The target is a peptidase A2 domain-containing protein from unclassified Candidatus Altiarchaeales.

Target sequence: MSEAKMEFDYIDNVPIIRATVTNKDKEMSIYFFVDSGADITMIPISAAKRLGFTKWDNKLLFAEGVGGGKIPYFIRKVNISVGNKKFESEIACALSDDVPFLFGRKSFNGTICFNEKRKKIIFNE

Starting antibody Fv, with heavy and light chains each numbered sequentially: VH: EVQLQQSGAELVKPGASVKLSCTASGFNIPYAQMHWVKQRPEKGLEWIGRINPQTGVTKYDPKFQDKATITADTSSNTAYLQLSSLTSEDTAVYYCAGWMPIPKQYWGQGTTLTVSS VL: DIQMTQSPASLSASVGETVTITCRASGNIGNRLAWYQQKQGKSPQLLVYNANKLADGVPSRFSGSGSGTQYSLKINSLQPEDFGSYYCQHDLLGLITFGGGTKLEIK

Here is the predicted structure of the unmutated complex.
């Protein structure tokens, strides 16, 4: 029995997972694109606000969006549930709704494998 | 196979409203941003706006702000474009498109709208 | 408000020729430019994104280039299936604007 291994089929031949993101008593079920090129998991501002992140200071970070441009964001800690696993993660809350939902590699302390032949995403701790 | 199936051609009178539909099969619209594009031969492609179905948040080109309303229904996997106060300038083909967070796009076949008295 | 000027509006060429289509922005768009192909009676299809990256399945005879305010789409060794209309498009701050289009016809 391998508790450390999770496999998810690709959705529409794309590496998309469904995850539950929780902050205190607020939660949201989200379809994330699992992006091997993304360091940090990112959500748009409307999703951040639904999770209760409605105030932030001026210490913003900046990311480059799809197609270029700078997107300001702030970092918050959340709990993420994927399949049977729960883990704490820092996520980027973008100050824009013009960003996708991206699952970044630093959210999972382990290995993420993209098996293009089997069309599976494999999480291994 | 991914498909965006748009509703059939419409012939409407000036001053009326119309609601065009775009139903996805082979993927779920929350994975994408759903866009609408207008095409008249003399003006080419014109972006109308988009919706993120996961949040319900929309964005419009300013010249369509008072003309178009974009909605999505995730339970029926359908995006909608409502056009109000129709004039002859609204006669066009209207495309829906699903733009994924990777450089992958799905386009519908287009819906012809004719506004004629 | 960024406006896109695409040239030429129409272009005639023979199979095997090389053609270049140009798109100029009224301000710097930071390589946030895409190119689309639309065959008559069909929906548009993405060819190039981020100025110079080919979308999946696009033949290598297509290439995009440019920076700042001026961008080009080059088609080497035209094939019969390449005739149709081409559009540039920028997406700056979530606003999408298409160029006026170029009709590429066989001669």
């Amino acid at each position: 029995m391998s508790e450390a291994k999770m496999e998810f089929d690709y959705i529409d031949n794309v590496p998309i997972i469904r995850a539950t993101v929780t902050n205190k008593d607020k939660e949201m079920s989200i379809y994330f694109f699992v992006d091997s090129g993304a360091d940090i998991t990112m959500i748009p501002i409307s999703a951040a606000k639904r999770l209760g992140f409605t105030k932030w200071d001026n210490k913003l970070l900046f990311a480059e969006g799809v197609g270029g441009g700078k997107i300001p964001y702030f970092i918050r800690k959340v709990n993420i549930s994927v399949g049977n696993k729960k883990f704490e993660s820092e996520i980027a809350c973008a100050l824009s709704d013009d960003v996708p939902f991206l699952f970044g590699r630093k959210s999972f302390n382990g290995t993420i494998c993209f098996n293009e032949k089997r069309k599976k995403i494999i999480f291994n701790e | 196979e991914v498909q965006l199936q748009q509703s059939g051609a419409e012939l409407v009178k000036p001053g009326a409203s119309v609601k065009l539909s775009c139903t996805a099969s082979g993927f779920n619209i929350p994975y994408a941003q759903m866009h609408w594009v207008k095409q008249r031969p003399e003006k080419g492609l014109e972006w109308i706006g988009r919706i993120n179905p996961q949040t319900g948040v929309t964005k419009y080109d300013p010249k369509f702000q008072d003309k178009a309303t974009i909605t999505a229904d995730t339970s029926s996997n359908t995006a909608y474009l409502q056009l109000s106060s129709l004039t002859s300038e609204d006669t066009a083909v209207y495309y829906c498109a699903g733009w994924m967070p990777i450089p992958k796009q799905y386009w519908g076949q287009g819906t012809t709208l004719t506004v004629s008295s | 408000d960024i406006q896109m000027t695409q040239s030429p509006a129409s272009l005639s060429a023979s199979v095997g020729e090389t053609v270049t289509i140009t798109c100029r922005a009224s301000g710097n768009i930071g390589n946030r430019l895409a190119w689309y192909q639309q065959k008559q009676g069909k929906s548009p299809q993405l060819l190039v994104y981020n100025a110079n990256k080919l979308a999946d399945g696009v033949p290598s005879r297509f290439s995009g280039s440019g920076s700042g305010t001026q961008y080009s789409l080059k088609i080497n060794s035209l094939q019969p299936e390449d005739f149709g209309s081409y559009y540039c498009q920028h997406d700056l701050l979530g606003l999408i604007t298409f160029g006026g289009g170029t009709k590429l016809e066989i001669k």

All structures and outcomes here are computed, not measured, and real binding may differ.

Heavy Pro101, in CDR-H3, rests against target Phe33. With glycine in its place, is the antibody a better binder than the parent sequence?

Prediction: No, a far poorer one. No reliable pose emerges. Glycine probably costs both the packing surface and the loop rigidity that proline supplies.

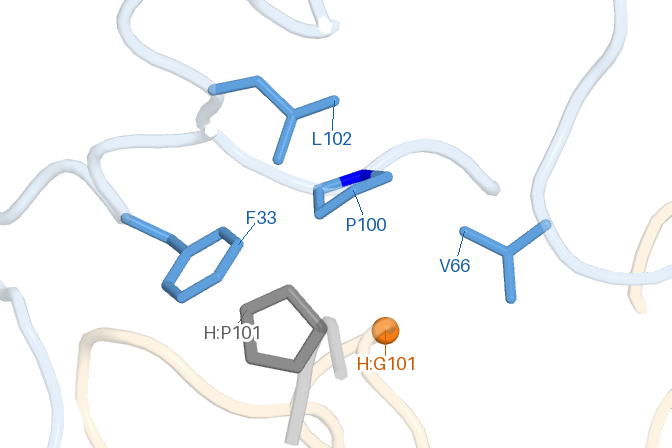
Glycine in place of heavy Pro101, overlaid on the parent pose near target Phe33 and Pro100 (old side chain gray, new orange, target residues blue). Here and below, any dashes link polar atoms that lie close in one sampled model; a bond that most other predictions lack is treated as absent in the text.

Heavy Asn52, in CDR-H2, grazes target Phe101. In what direction, if any, does tyrosine in its place move binding?

Prediction: Downward. Tyr52 hydrogen-bonds to the backbone of target Val99, but its bulky, rigid ring may fit poorly beside this loop.

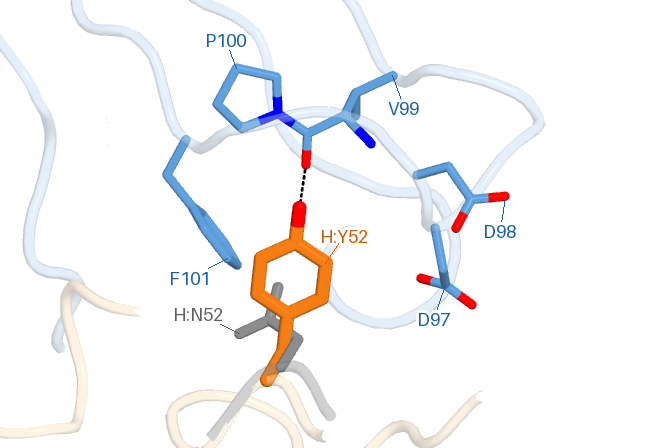
Tyrosine in place of heavy Asn52, near target Val99 and Phe101.

How would you characterise the effect of glutamine in place of that same heavy Asn52?

Prediction: Favourable; binding improves. Gln52 packs against target Phe101, and heavy Tyr106 gains a hydrogen bond to target Asp12. An extra methylene seems to provide reach without a ring's bulk. The swap joins the parent sequence.

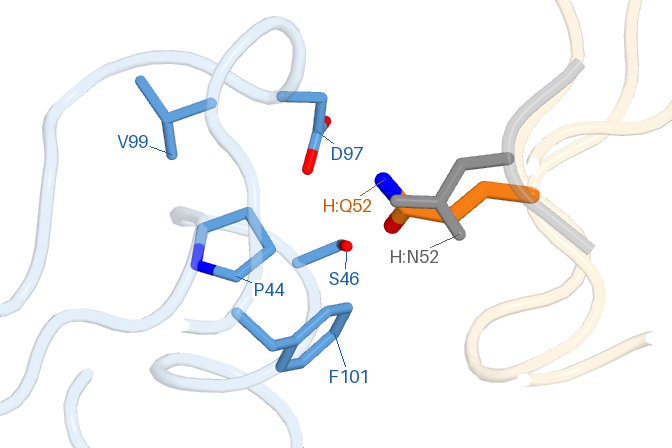
Glutamine in place of heavy Asn52, near target Asp97 and Phe101.

Heavy Gln54, in CDR-H2, lies against target Ile30, Tyr31 and Phe101 and hydrogen-bonds to the Tyr31 backbone. With isoleucine in its place, does the antibody gain or lose affinity?

Prediction: It loses a great deal, and the model finds no convincing pose. Isoleucine's side chain cannot hydrogen-bond, which likely removes an anchor on the target's strand.

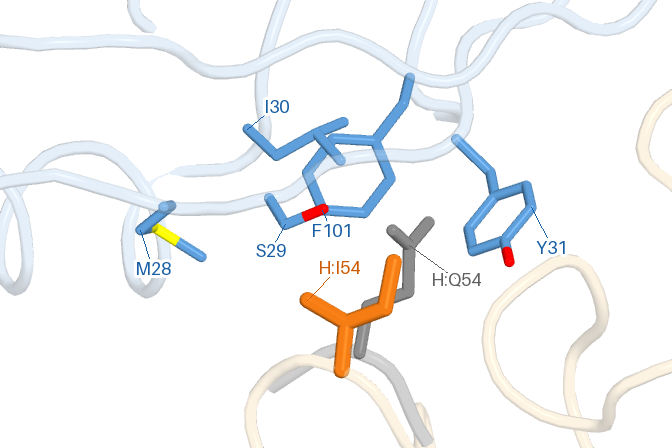
Isoleucine in place of heavy Gln54, near target Ile30, Tyr31 and Phe101.

This round pairs glycine in place of heavy Pro101, the neighbour of target Phe33, with leucine in place of light Gly94, which brushes target Asp98 from CDR-L3. Does the variant bind less or more avidly than the parent sequence?

Prediction: Far less avidly, with no dependable pose. Gly101 alone is similarly damaging, so Leu94 offers no rescue, and its own effect is unknown.

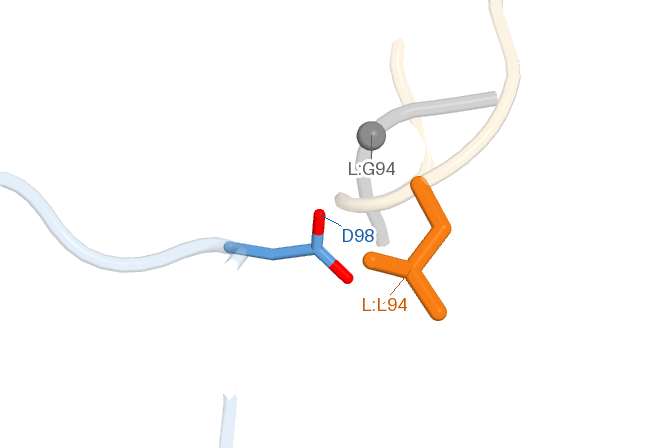
Leucine in place of light Gly94, overlaid on the parent pose near target Asp98.

Light Leu93, also in CDR-L3, only skims target Asp98. Would asparagine in its place be preferred for engaging the target?

Prediction: No; neither version binds appreciably better. Asn93 stays just as marginal, suggesting that the position contributes little, although heavy Thr55 loses its packing against target Ser46. Leucine stays.

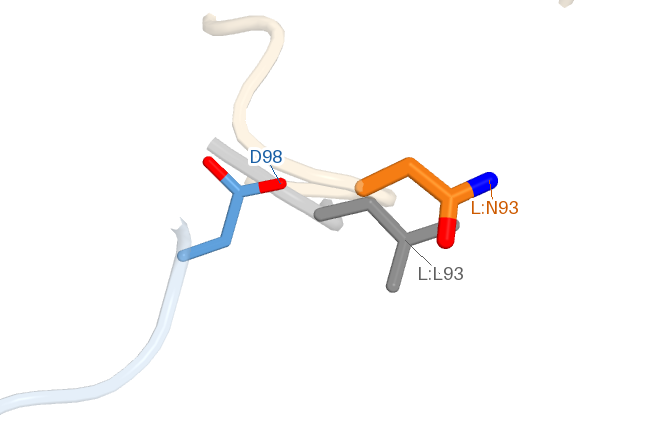
Asparagine in place of light Leu93, near target Asp98.

Heavy Asn28, in CDR-H1, makes faint contact with target Tyr31. Does leucine in its place make a better binder than the parent sequence?

Prediction: Yes, it does. Leu28 settles against Tyr31, whose aromatic ring plausibly suits a hydrophobic partner. The gain comes even though heavy Met100 leaves target Val14 and heavy Lys104 loses its hydrogen bond to the target Asp12 backbone. Leu28 is carried forward.

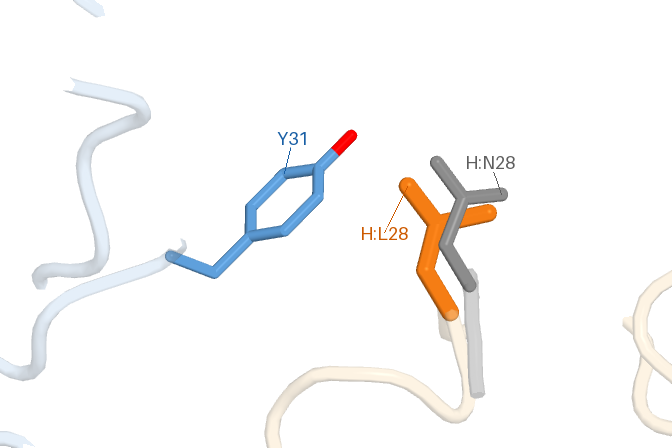
Leucine in place of heavy Asn28, near target Tyr31.

Heavy Val57, in CDR-H2, touches target Asp97, while heavy Trp99, in CDR-H3, has no persistent target contact. Which way, if any, does binding move with alanine in place of Val57 and phenylalanine in place of Trp99?

Prediction: Upward. Ala57 still touches Asp97, and Phe99 likewise makes no lasting contact. Heavy Thr55 leaves target Phe101, hydrogen-bonding to target Ser46 and packing against Ala47. Smaller side chains may let CDR-H2 settle toward that helix, but neither swap can be credited alone. Both are kept.

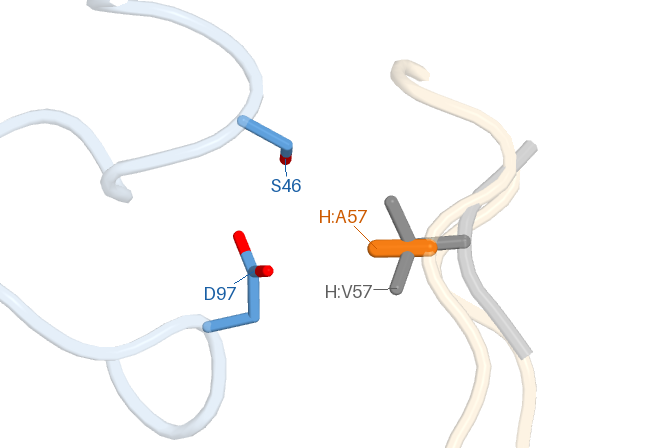
Alanine in place of heavy Val57, near target Ser46 and Asp97.

Heavy Ala32, in CDR-H1, makes no stable contact with the target. What effect does leucine in its place have on binding?

Prediction: A favourable one. Leu32 also stays off the interface, yet heavy Val2 now meets target Asp12, heavy Met100 meets target Ile16, and heavy Pro101 meets target Pro100. The effect appears indirect, perhaps through firmer support of the loops. Leu32 enters the parent sequence.

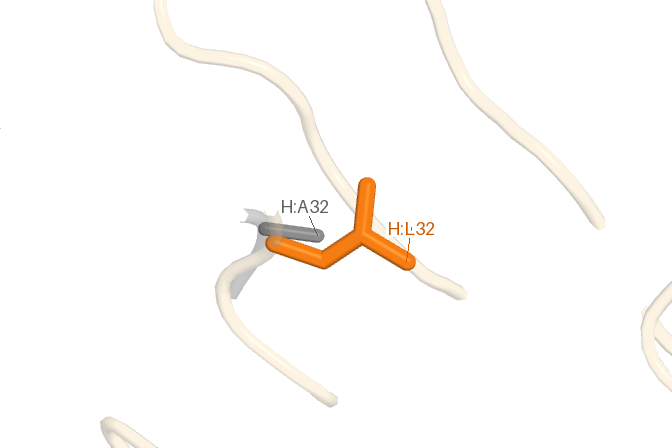
Leucine in place of heavy Ala32, with no target residue close enough to draw.

Heavy Thr55 packs against target Ser46 and Ala47, hydrogen-bonds to Ser46, and bonds through its backbone to target Arg50. Is affinity gained or lost with asparagine in its place?

Prediction: Lost, by a wide margin. Asn55 touches Ser46 and Phe101 but gives up the hydrogen bonds and Ala47. A new bond from heavy Gln52 to the target Val99 backbone does not compensate. Threonine's compact hydroxyl and methyl probably fit the helix better.

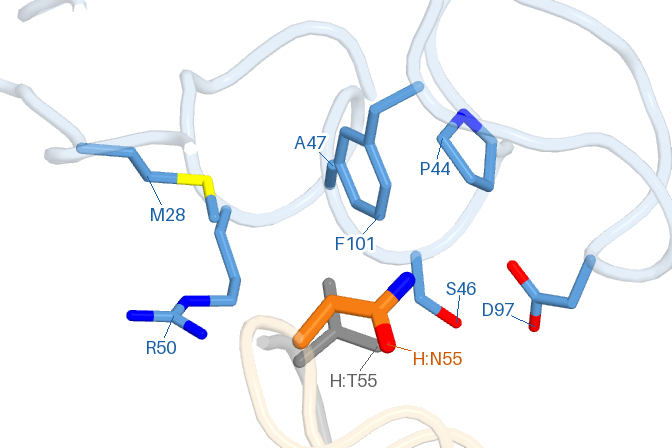
Asparagine in place of heavy Thr55, near target Ser46, Ala47, Arg50 and Phe101.

Light Gly30, in CDR-L1, lies just within reach of target Gly67. With threonine in its place, does the antibody bind less or more avidly?

Prediction: About equally avidly. Thr30 merely brushes target Gly68, apparently too peripheral to matter. Glycine is retained.

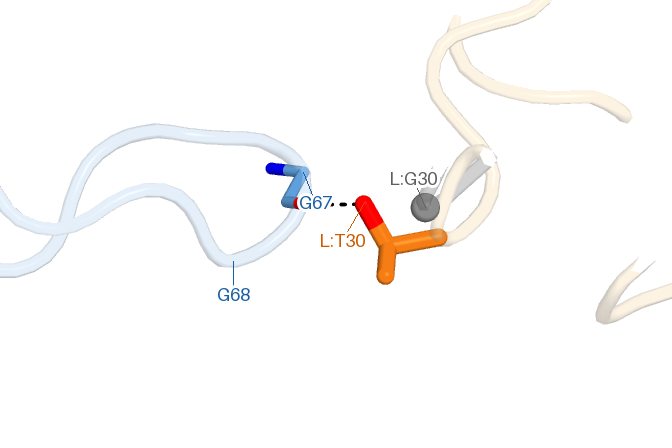
Threonine in place of light Gly30, near target Gly67 and Gly68.

Light Arg32, in CDR-L1, hydrogen-bonds to the backbone of target Val66 and rests on Gly67. Would glutamine in its place be preferred over the parent sequence?

Prediction: No; they bind about equally. Gln32 loses the hydrogen bond but packs against both residues, so positive charge seems dispensable here. Arginine remains.

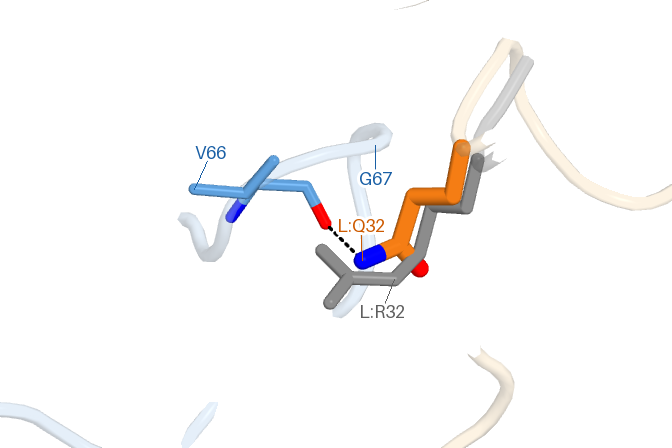
Glutamine in place of light Arg32, near target Val66 and Gly67.

Heavy Ile102, in CDR-H3, contacts target Val14 and Phe33. Is the version with threonine in its place a better binder?

Prediction: No, they are on par. Thr102 holds Phe33 while heavy Lys104 picks up Val14, which may offset the smaller side chain. The parent sequence is unchanged.

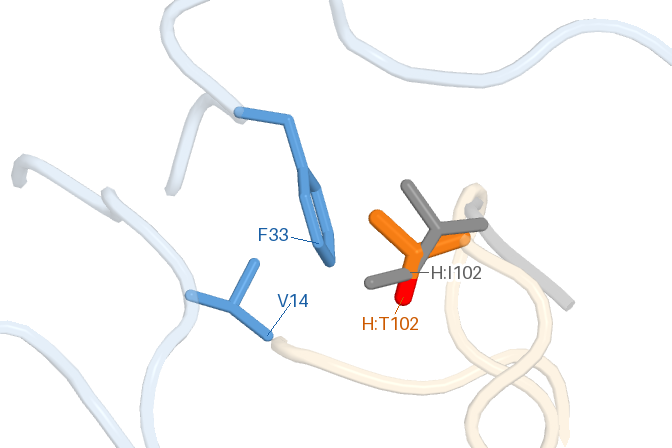
Threonine in place of heavy Ile102, near target Val14 and Phe33.

Heavy Gln54 hydrogen-bonds to the target Tyr31 backbone, packs against Tyr31 and Phe101, and bonds through its own backbone to target Arg50. In what direction, if any, does aspartate in its place move binding?

Prediction: Sharply downward. Only the bond to Arg50 survives. Aspartate is shorter and charged and, like isoleucine, has no side-chain hydrogen-bond donor, so the site probably needs glutamine's reach and neutral amide.

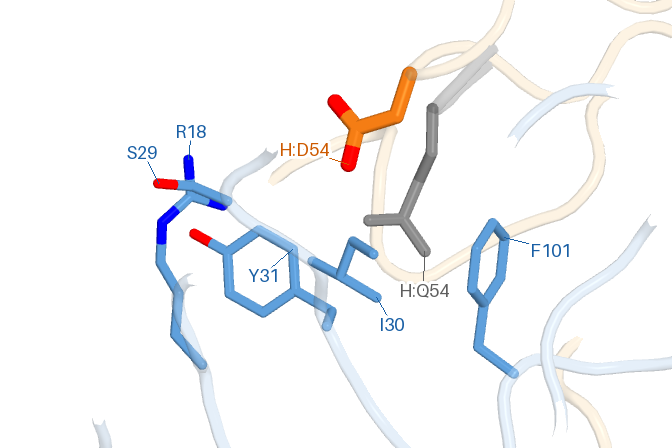
Aspartate in place of heavy Gln54, near target Tyr31 and Phe101.

Heavy Tyr31, in CDR-H1, nestles against target Ile11, Ile16 and Tyr31. How would you describe the effect of phenylalanine in its place?

Prediction: Very unfavourable; binding suffers. The ring keeps target Ile16 and Tyr31 but exchanges Ile11 for Phe32 and Phe33, while heavy Met100 loses Ile16. The hydroxyl may help position the ring, though these contacts do not explain so large a drop.

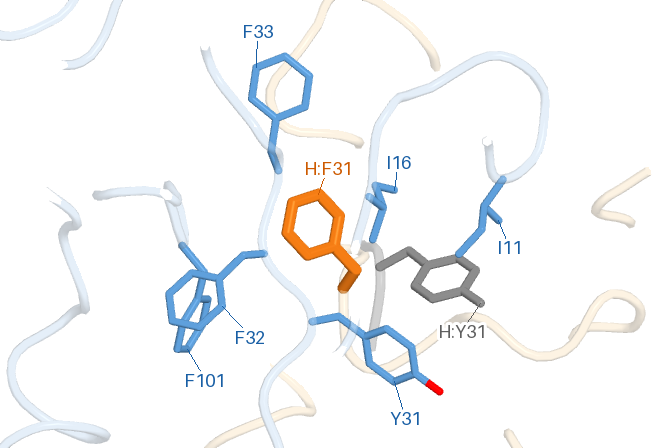
Phenylalanine in place of heavy Tyr31, near target Ile11, Ile16, Tyr31, Phe32 and Phe33.

Heavy Lys104, in CDR-H3, now forms a salt bridge with target Asp12 and hydrogen-bonds to its backbone. Does tyrosine in its place gain or lose affinity?

Prediction: It loses heavily. Tyr104 finds no lasting contact, and heavy Val2 also lets go of Asp12. A neutral ring presumably cannot replace a flexible cation beside this carboxylate.

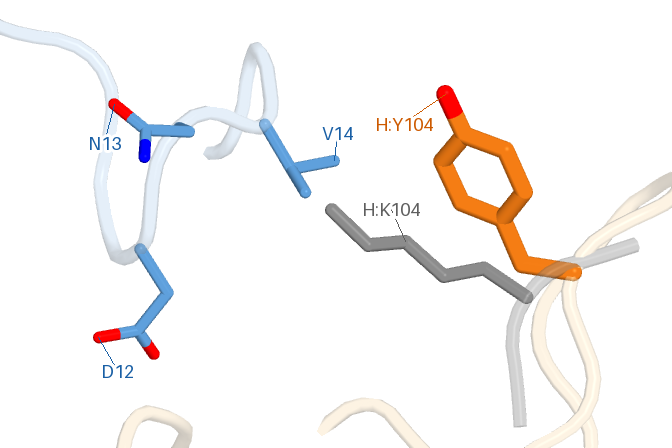
Tyrosine in place of heavy Lys104, near target Asp12, Asn13 and Val14.

The best design carries heavy Leu28, Leu32, Gln52, Ala57 and Phe99, with the light chain unchanged. It has a confidently modelled interface and is predicted to bind far better than the start.

Final sequence: VH: EVQLQQSGAELVKPGASVKLSCTASGFLIPYLQMHWVKQRPEKGLEWIGRIQPQTGATKYDPKFQDKATITADTSSNTAYLQLSSLTSEDTAVYYCAGFMPIPKQYWGQGTTLTVSS VL: DIQMTQSPASLSASVGETVTITCRASGNIGNRLAWYQQKQGKSPQLLVYNANKLADGVPSRFSGSGSGTQYSLKINSLQPEDFGSYYCQHDLLGLITFGGGTKLEIK

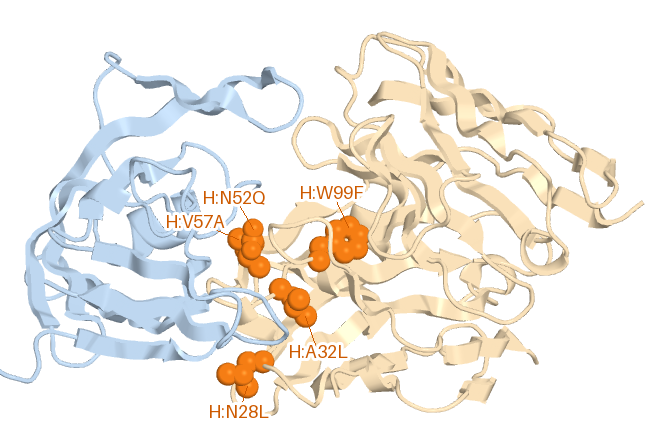
The final complex, with the target pale blue, the binder pale orange and side chains that differ from the start as orange spheres.

The predictions favour an interface carried by the heavy chain. The target's hydrophobic patch of Ile11, Val14, Ile16, Tyr31 and Phe33 suits leucine at heavy 28, tyrosine at 31 and proline at 101, with isoleucine or threonine at 102. Its polar sites suit glutamine at heavy 54 for the Tyr31 backbone, threonine at 55 for the Ser46 helix, and glutamine at 52, which finally hydrogen-bonds to the Asp97 backbone. Its acidic loops pair with cations: heavy Lys104 at Asp12, and the untested heavy Arg50 and Lys59 at Asp98. Heavy Leu32 and the Ala57–Phe99 pair appear to help indirectly, while the single light-chain swaps matter little.

The predictions disfavour glycine at heavy 101, aromatic rings at 52 or 104, isoleucine or aspartate at 54, and even the seemingly mild choices of phenylalanine at 31 and asparagine at 55.